# Substitutions in a minibinder against a Rhodospirillales thioesterase family protein

The target is a thioesterase family protein from Rhodospirillales, or possibly one domain of it. Its binding site includes a strand running from Ser64 to Thr70, with Met121, Ile123, Met125 and Arg128 nearby, and helices bearing Leu37, Leu38, Asp41, Asp45, Tyr55 and Lys59.

Target sequence: MKITPDSPIPAPFVSLGQKVLPGWIDGNDHMNVGYYLLAFDAGFDTTYEAVGMGYDLIKTHGFSTMTVDTHVSYHRELLLGAPLRITCQLVDCDPKRAHWIQAMYHAEEGYLAATAEWLIMSIDMNKRRVAAMPAEIYARLEQVKAAHAGLSLPVPLGRTISIRNRKG

Starting binder: MSYRDYDIEANIRRYKEGRYKLSIFFRNKRTGREYMASKWFDKPVTDSDIAELIEFALRVIEKFDS

Folding the sequences together gives this model.
């Protein structure tokens, strides 16, 4: 459901309905890093639909997205079958780029399990290069940026690993 | 840049109404930097589709890793 100039913008965007699947867990209860990213990526689906960066992006505009930097931090384990709540906050954008931060919570118990910070590029698939996103999509990102400007961050941006900052 | 410089993993997710999302994850073995490219399809994803998206994504990634 795409946002309009007059509609309220969720702040943050929230994705529900995912659970930790058996295939995400190894024999030692070890999640593959790729499955955290896959879950976070699916967590963008509602957000992308709202701004026009979802399924219709390729069909309507011949555009796609590409992530060019990602940082994931792990705070607390999730067990098999844990229901997920994933938030998405837009930190900044320009005509070619979007900077998002996501938080993954246990949807019932409420604790923060993981975060992901993303730098996403707009890609013209016909010209096969980075290009400014379609104007209507960029306008929606500017609305989201304004709506999200007052949100607290789940973790500081650009985190590094440190003994003094570890939780868990 | 070559495929051997990256760990590469492809994922295909089927959505309702015959939609498919191909997601390809890259991890630079030397630096640990991670990238993802994705593309939507109206038909089941083929091996050729996967190879094409990988090749395209690596050309973009090369500019960020060089």
């Amino acid at each position: 459901m795409k946002i309009t100039p007059d509609s309220p913008i969720p702040a943050p965007f929230v994705s529900l309905g995912q659970k930790v699947l058996p295939g995400w867990i190894d024999g030692n209860d070890h999640m593959n890093v790729g499955y955290y990213l896959l879950a976070f990526d699916a967590g963008f689906d509602t957000t992308y639909e709202a701004v026009g960066m979802g399924y219709d992006l390729i069909k309507t505009h011949g555009f796609s997205t590409m992530t060019v930097d990602t940082h994931v931090s792990y705070h607390r384990e999730l067990l098999l079958g844990a229901p997920l709540r994933i938030t998405c906050q837009l930190v900044d954008c320009d005509p070619k780029r979007a900077h998002w931060i996501q938080a993954m919570y246990h949807a019932e118990e409420g604790y923060l399990a993981a975060t992901a910070e993303w730098l996403i590029m707009s890609i013209d698939m016909n010209k096969r290069r980075v290009a400014a996103m379609p104007a209507e999509i960029y306008a929606r990102l500017e609305q989201v940026k304004a709506a999200h400007a007052g949100l607290s961050l789940p973790v500081p941006l650009g985190r590094t690993i440190s003994i003094r900052n570890r939780k868990g | 840049m070559s495929y051997r410089d990256y760990d590469i993993e492809a994922n295909i997710r089927r959505y309702k109404e015959g939609r498919y999302k191909l997601s390809i994850f890259f991890r630079n073995k030397r630096t640990g930097r991670e990238y993802m490219a994705s593309k939507w399809f109206d038909k089941p994803v083929t091996d050729s589709d996967i190879a094409e998206l990988i090749e395209f994504a690596l050309r973009v990634i090369e500019k960020f890793d060089s």

The 66-residue binder lays its third strand along the target's strand, while its helix covers the target's Met66 and Ile123. All structures and changes in binding described here are computed, and none has been checked by experiment. Each mutant is made from, and compared with, the best design so far, called the parent.

## E34H and S38I

This mutant is predicted to stabilize the complex and becomes the parent. The binder's Glu34 only grazes the target, whereas His34 packs against the target's Leu37 and Thr70 and forms a backbone hydrogen bond with Thr70. The binder's Ile38 keeps serine's backbone bond to the target's Ser64. Removing a negative charge near the target's Asp69 may help, as may isoleucine's preference for strands, but neither substitution is tested alone.

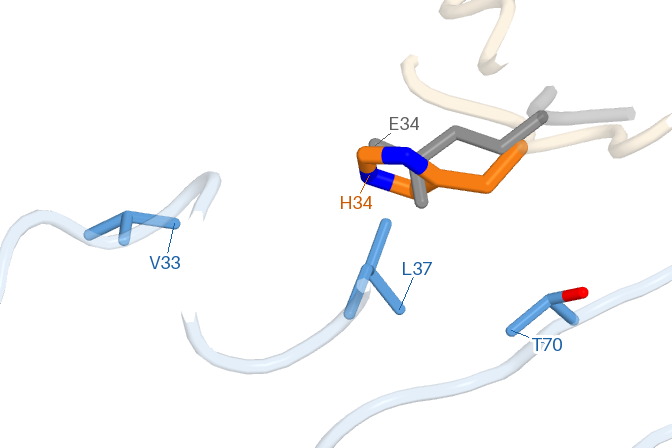
E34H beside the target's Val33, Leu37 and Thr70, with the old side chain in gray, the new one in orange and target residues in blue. These views use one predicted model apiece and draw its polar contacts as dashes; some don't hold up in repeat predictions, and the text doesn't count them.

## K43R and A57G

Together these substitutions are predicted to be harmless, though no improvement, so the parent stays. Neither lysine nor arginine at binder loop position 43 touches the target steadily. In the helix, glycine gives up most of Ala57's packing on the target's Met66, apparently at little net cost.

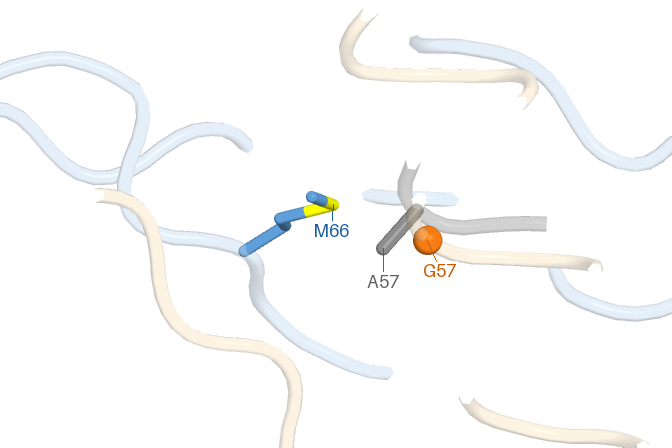
A57G beside the target's Met66.

## R19F, R33E and D42E

The triple mutant comes out far behind in the prediction and is discarded. In the parent, the binder's Arg19 and Asp42 both touch the target's Tyr55, and Arg33 forms a salt bridge with the target's Asp69. Glu33 could turn that attraction into repulsion, but the mutant cannot be placed reliably on the target, so the cause is uncertain.

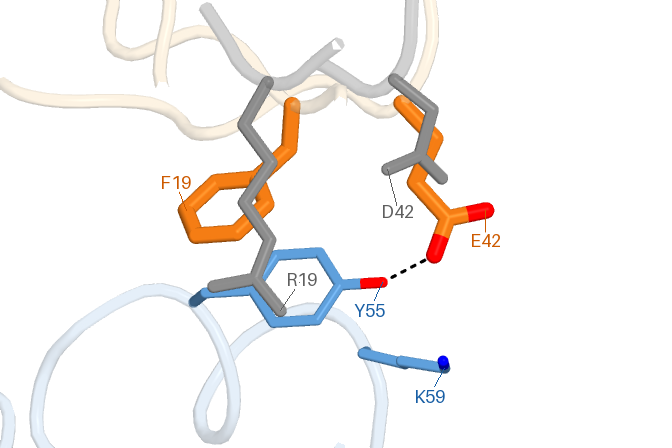
D42E and R19F with the target's Tyr55 and Lys59.

## R19Q, H34R and F56Y

These substitutions are predicted to destabilize the complex severely and are dropped. They alter binder residues at separate patches of the target: Arg19 on Tyr55, His34 on Leu37 and Thr70, and Phe56 on Ile123, Met125 and Arg128. The model finds no dependable arrangement of the two chains, and no single substitution can be blamed.

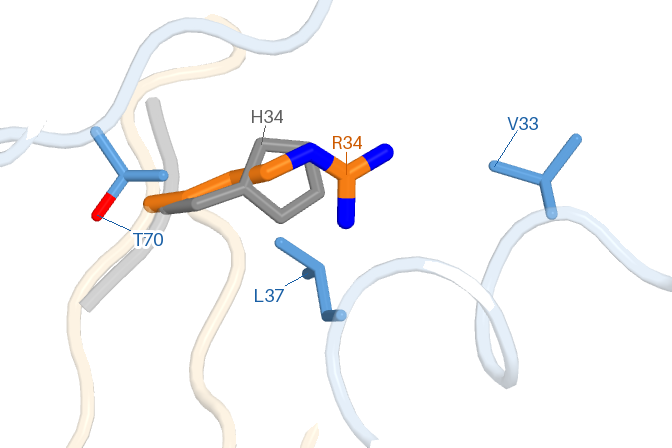
H34R with the target's Val33, Leu37 and Thr70.

## E52D

E52D is superior by the score and is carried forward. In the parent's helix, Glu52 hardly reaches the target's Arg128, while Asp52 forms a salt bridge with it. The shorter side chain seems to position the same charge better. The binder's Lys39 also gains packing on the target's Met125, although its Arg59 now lies near the like-charged Arg128.

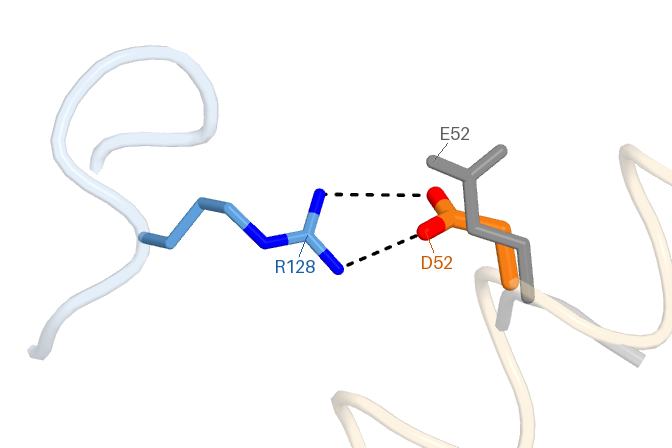
E52D beside the target's Arg128.

## N11F

The prediction shows no real change for N11F, which is set aside. Asn11, on the binder's first strand, packs on the target's Leu38. Phenylalanine keeps that contact and reaches the target's Tyr35 as well, so a wider contact does not necessarily make a better design.

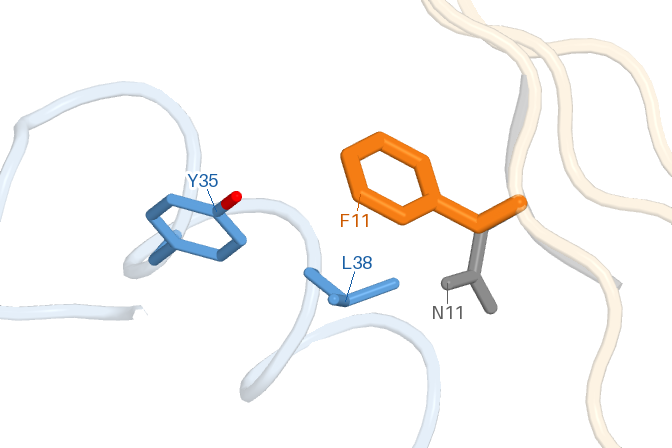
N11F with the target's Tyr35 and Leu38.

## R19E

Reversing this charge on the binder's second strand is predicted to be harmful, so Arg19 stays. Both side chains pack on the target's Tyr55. That ring gains a hydrogen bond to the backbone of the binder's Gly18 but loses its packing with the binder's Asp42. The disturbance may matter, though the contacts do not clearly explain the result.

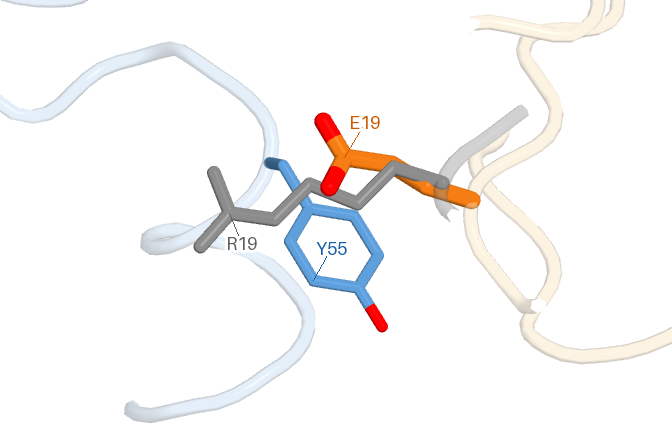
R19E beside the target's Tyr55.

## F56M

F56M comes out ahead in the prediction and becomes the parent. Like phenylalanine, methionine at this helix position packs on the target's Ile123, Met125 and Arg128. With the partners unchanged, a plausible explanation is that a flexible hydrophobic chain fits among them better than a rigid ring. The binder's Lys39 additionally comes to rest on the target's Ile58.

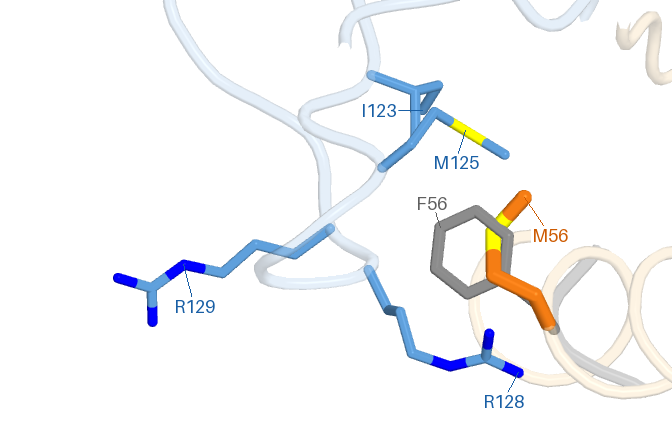
F56M among the target's Ile123, Met125, Arg128 and Arg129.

## R4E

R4E leaves the predicted stability of the complex about the same and is not kept. Binder position 4 lies in a loop, with no lasting target contact as either residue. A salt bridge appears elsewhere, between the binder's Glu55 and the target's Arg128, without evident benefit.

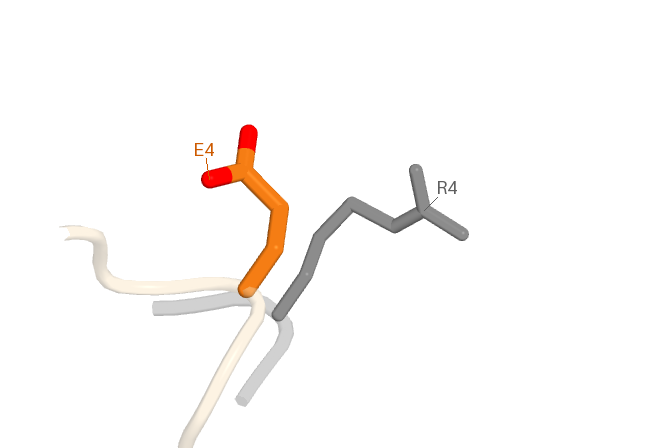
R4E, with no target residue close enough to be drawn.

## L53K

By the score, L53K is greatly inferior and is rejected. Leu53 in the binder's helix only brushes the target's Met125, and lysine makes similarly faint contact with Met125 and Ser64. The losses occur nearby: the binder's Ala37 leaves the target's Met66, Ile38 loses its backbone bond to Ser64, and Asp52 loses its salt bridge to Arg128. Leucine probably supports the packing of the binder's helix against its sheet, a role poorly suited to a charged residue.

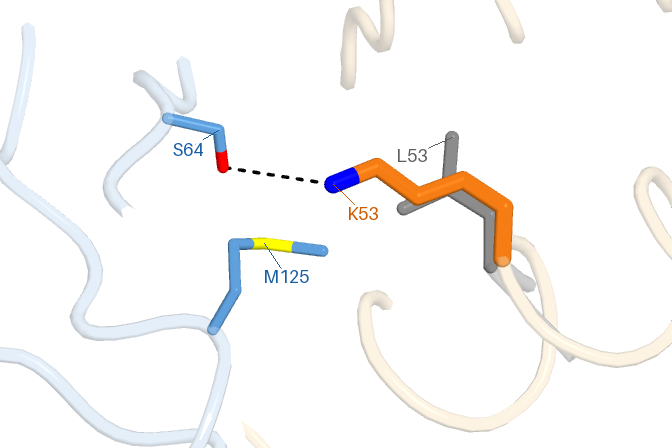
L53K near the target's Ser64 and Met125.

## M36Q

M36Q is predicted to be harmless but no better, and the parent stands. Met36, on the binder's third strand, packs on the target's Asp41 and Trp118. Glutamine trades this packing for hydrogen bonds to the target's Asp41 and Thr67, apparently an even exchange. Both residues keep the backbone pairing with Thr67.

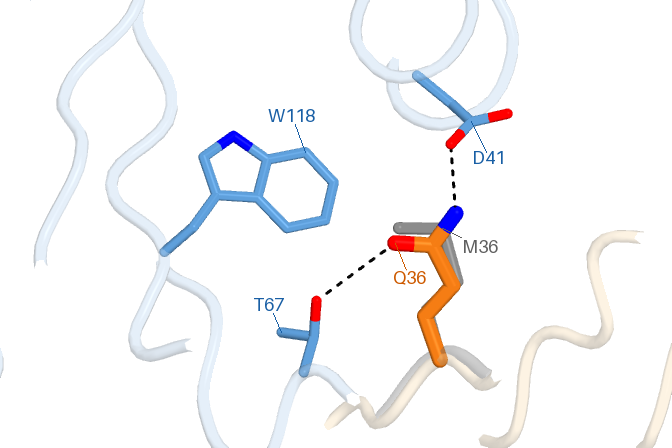
M36Q with the target's Asp41, Thr67 and Trp118.

## R33K and D42T

This pair is predicted to destabilize the complex strongly and is not retained. The binder's Asp42 hydrogen-bonds to the target's Tyr55 and forms a salt bridge with its Lys59, whereas threonine merely packs on Tyr55. The binder's Arg33 grazes the target's Val68 and Asp69, and Lys33 has no steady contact. The binder's Lys39 also leaves the target's Ile58. Losing the aspartate's polar bonds is the likelier cause, though it is not isolated.

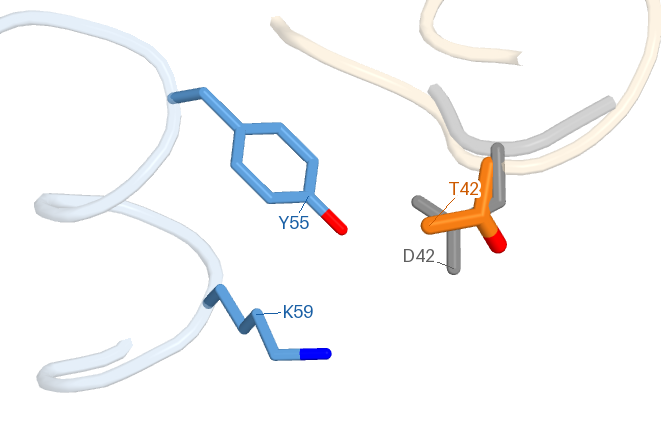
D42T with the target's Tyr55 and Lys59.

## Y35I and A37K

The prediction puts this mutant far behind, so the parent is unchanged. On the binder's third strand, Ile35 still packs on the target's Val68, as tyrosine does. Ala37 packs only on the target's Met66, while Lys37 adds packing on Thr65 and hydrogen bonds to Ser64 and the Thr65 backbone. These gains do not explain the outcome. Burying a long, charged side chain may be costly, or the tyrosine ring may be missed.

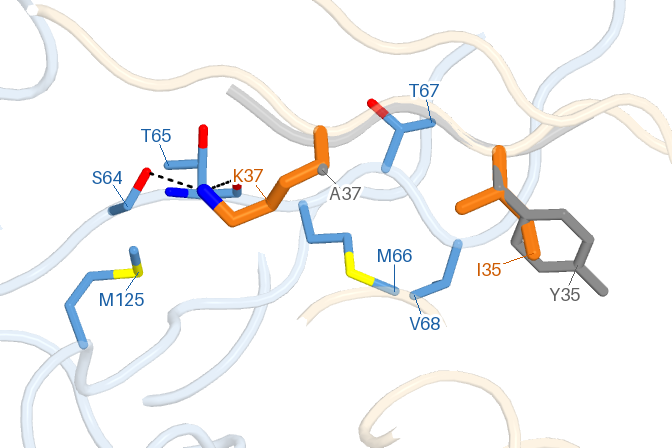
A37K and Y35I along the target's strand from Ser64 to Val68, with Met125 nearby.

## F25L, R30K and V60I

Together, these substitutions are predicted to be helpful, and the mutant becomes the parent. In the binder's helix, Ile60 keeps valine's contact with the target's Met66 and extends to Ile123. On the second strand, Leu25 packs on the target's Gly34 and Leu37, where phenylalanine touches Leu37 and Leu38. Loop position 30 makes no steady contact either way.

Elsewhere, the binder's Arg33 regains its salt bridge to the target's Asp69, its Phe64 reaches Met121, and its Arg59 no longer sits near Arg128. Better hydrophobic fit is a reasonable inference, but the credit belongs to the set.

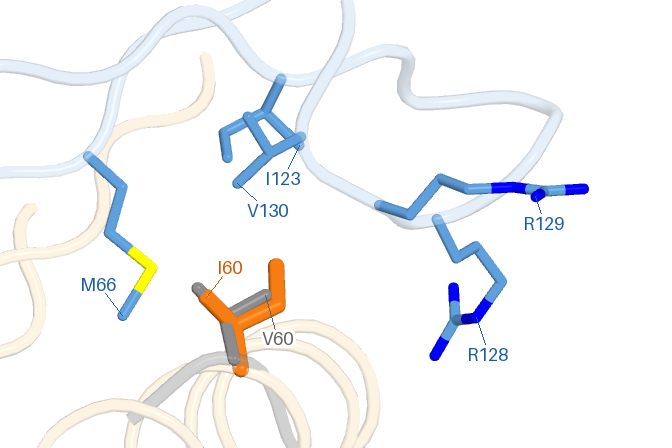
V60I with the target's Met66, Ile123, Arg128, Arg129 and Val130.

## E9M

E9M is level with the parent by the score and is not adopted. Glu9, on the binder's first strand, has no stable target contact, while methionine packs on the target's Met31 and Leu38. As with N11F, added hydrophobic contact here brings no predicted gain.

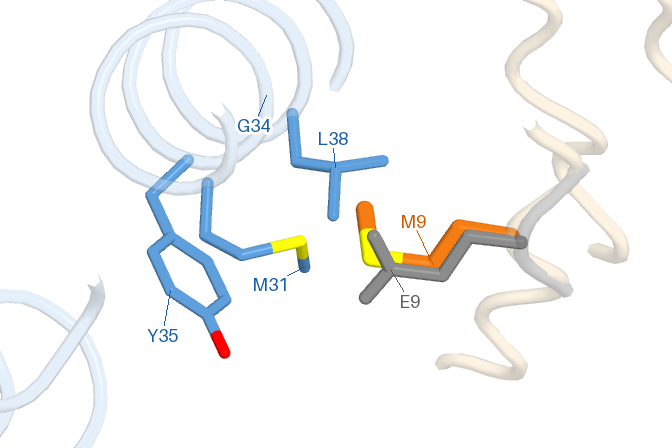
E9M near the target's Met31, Gly34, Tyr35 and Leu38.

## Y6F

Removing this hydroxyl is predicted to be neutral, and Tyr6 remains. Neither ring at this position on the binder's first strand touches the target consistently. The binder's His34 loses its packing on the target's Val33, with no apparent penalty.

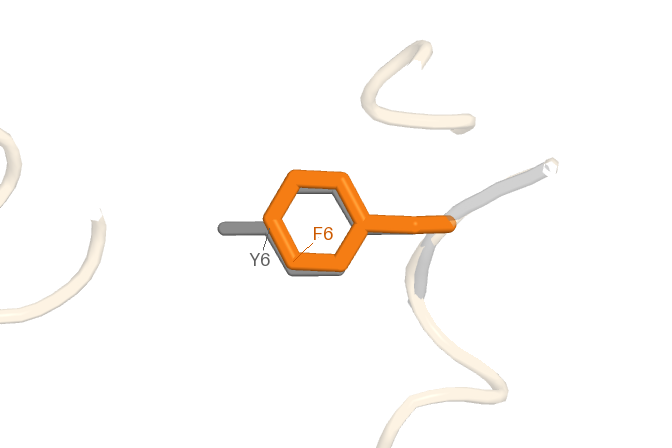
Y6F, with no target residue near enough to be shown.

## E55D and D65N

This mutant comes out even in the prediction and is set aside. In the binder's helix, Asp55 forms a salt bridge with the target's Arg128, which Glu55 scarcely touches. Position 65 stays clear of the target, and the binder's Phe64 loses contact with the target's Met121. Since the parent's Asp52 already pairs with Arg128, another acidic partner may add little.

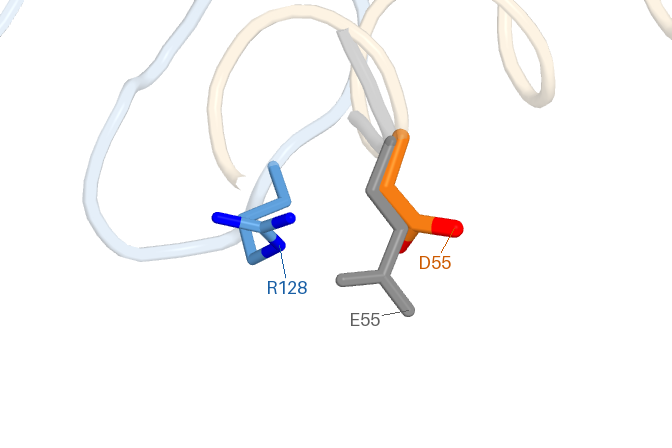
E55D beside the target's Arg128.

## K39R

K39R is predicted neither to stabilize nor to destabilize the complex, so lysine stays. Lys39, on the binder's third strand, packs on the target's Ile58 and Met125, while arginine only skims these residues and Ser64. That packing seems dispensable.

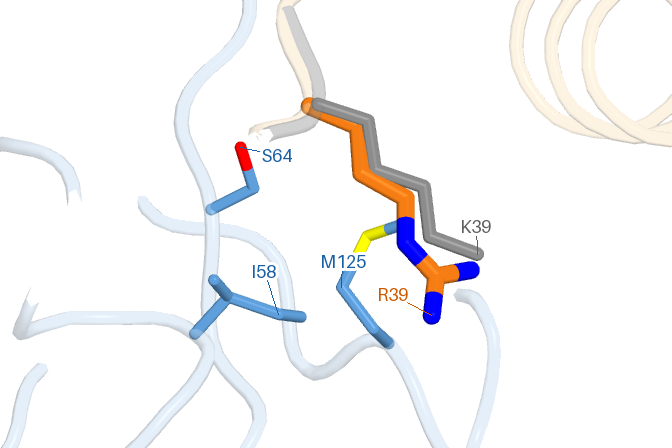
K39R with the target's Ile58, Ser64 and Met125.

## R59N

The score barely distinguishes R59N from the parent, which is retained. Neither residue at this binder helix position contacts the target steadily. Arg59 is already clear of the target's Arg128 in this parent, so there is probably little repulsion to relieve.

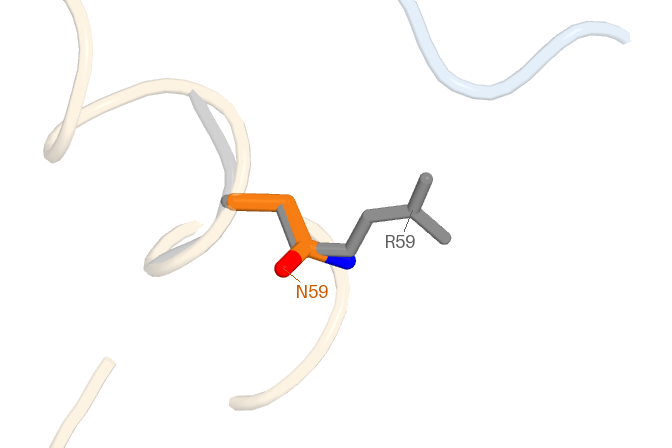
R59N, with no target residue within drawing range.

## What the target wants from a binder

The best design carries F25L, R30K, E34H, S38I, E52D, F56M and V60I. It is predicted to be far superior to the starting binder, and its interface is modelled with confidence.

Final binder: MSYRDYDIEANIRRYKEGRYKLSILFRNKKTGRHYMAIKWFDKPVTDSDIADLIEMALRIIEKFDS

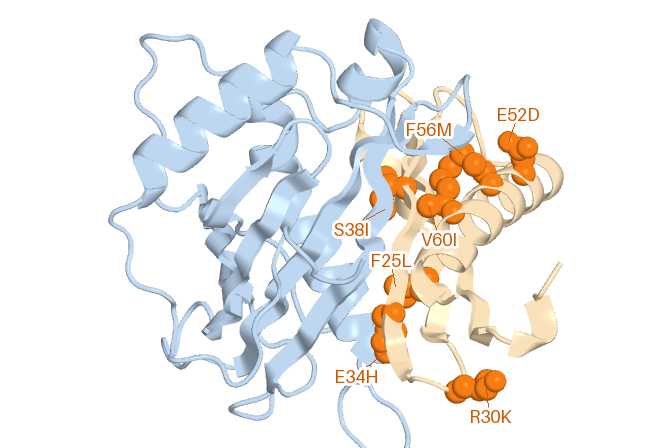
The whole final complex, with the target in pale blue, the binder in pale orange and side chains that differ from the start as orange spheres.

The predictions favor a binder strand paired with the target's strand, through backbone bonds from binder position 36 to Thr67 and from position 38 to Ser64 and Thr65. Along it, the binder's His34 meets the target's Val33 and Leu37, Tyr35 covers Val68, and the small Ala37 sits on Met66. Position 36 accepts methionine or glutamine.

They also favor hydrophobic helix residues over the target's Met66, Val68, Met121, Ile123 and Met125. The binder supplies Met56, Ile60, Ile61 and Phe64, with methionine preferred to phenylalanine at position 56. On its sheet, Leu25 packs on the target's Leu37 and Trp40 on Tyr55.

Around this packing, the model pairs opposite charges: the binder's Asp52 with the target's Arg128, Asp42 with Lys59, Arg33 with Asp69, and Lys21 with Asp41 and Asp45. Only position 52 is tested alone, and aspartate is preferred to glutamate there.

The predictions argue against lysine at binder position 53 and glutamate at position 19. Replacing Arg33 and Asp42 together, or combining Ile35 with Lys37, also fares badly. Extra packing from positions 9 and 11, and the substitutions tried away from the interface, offer no computed advantage.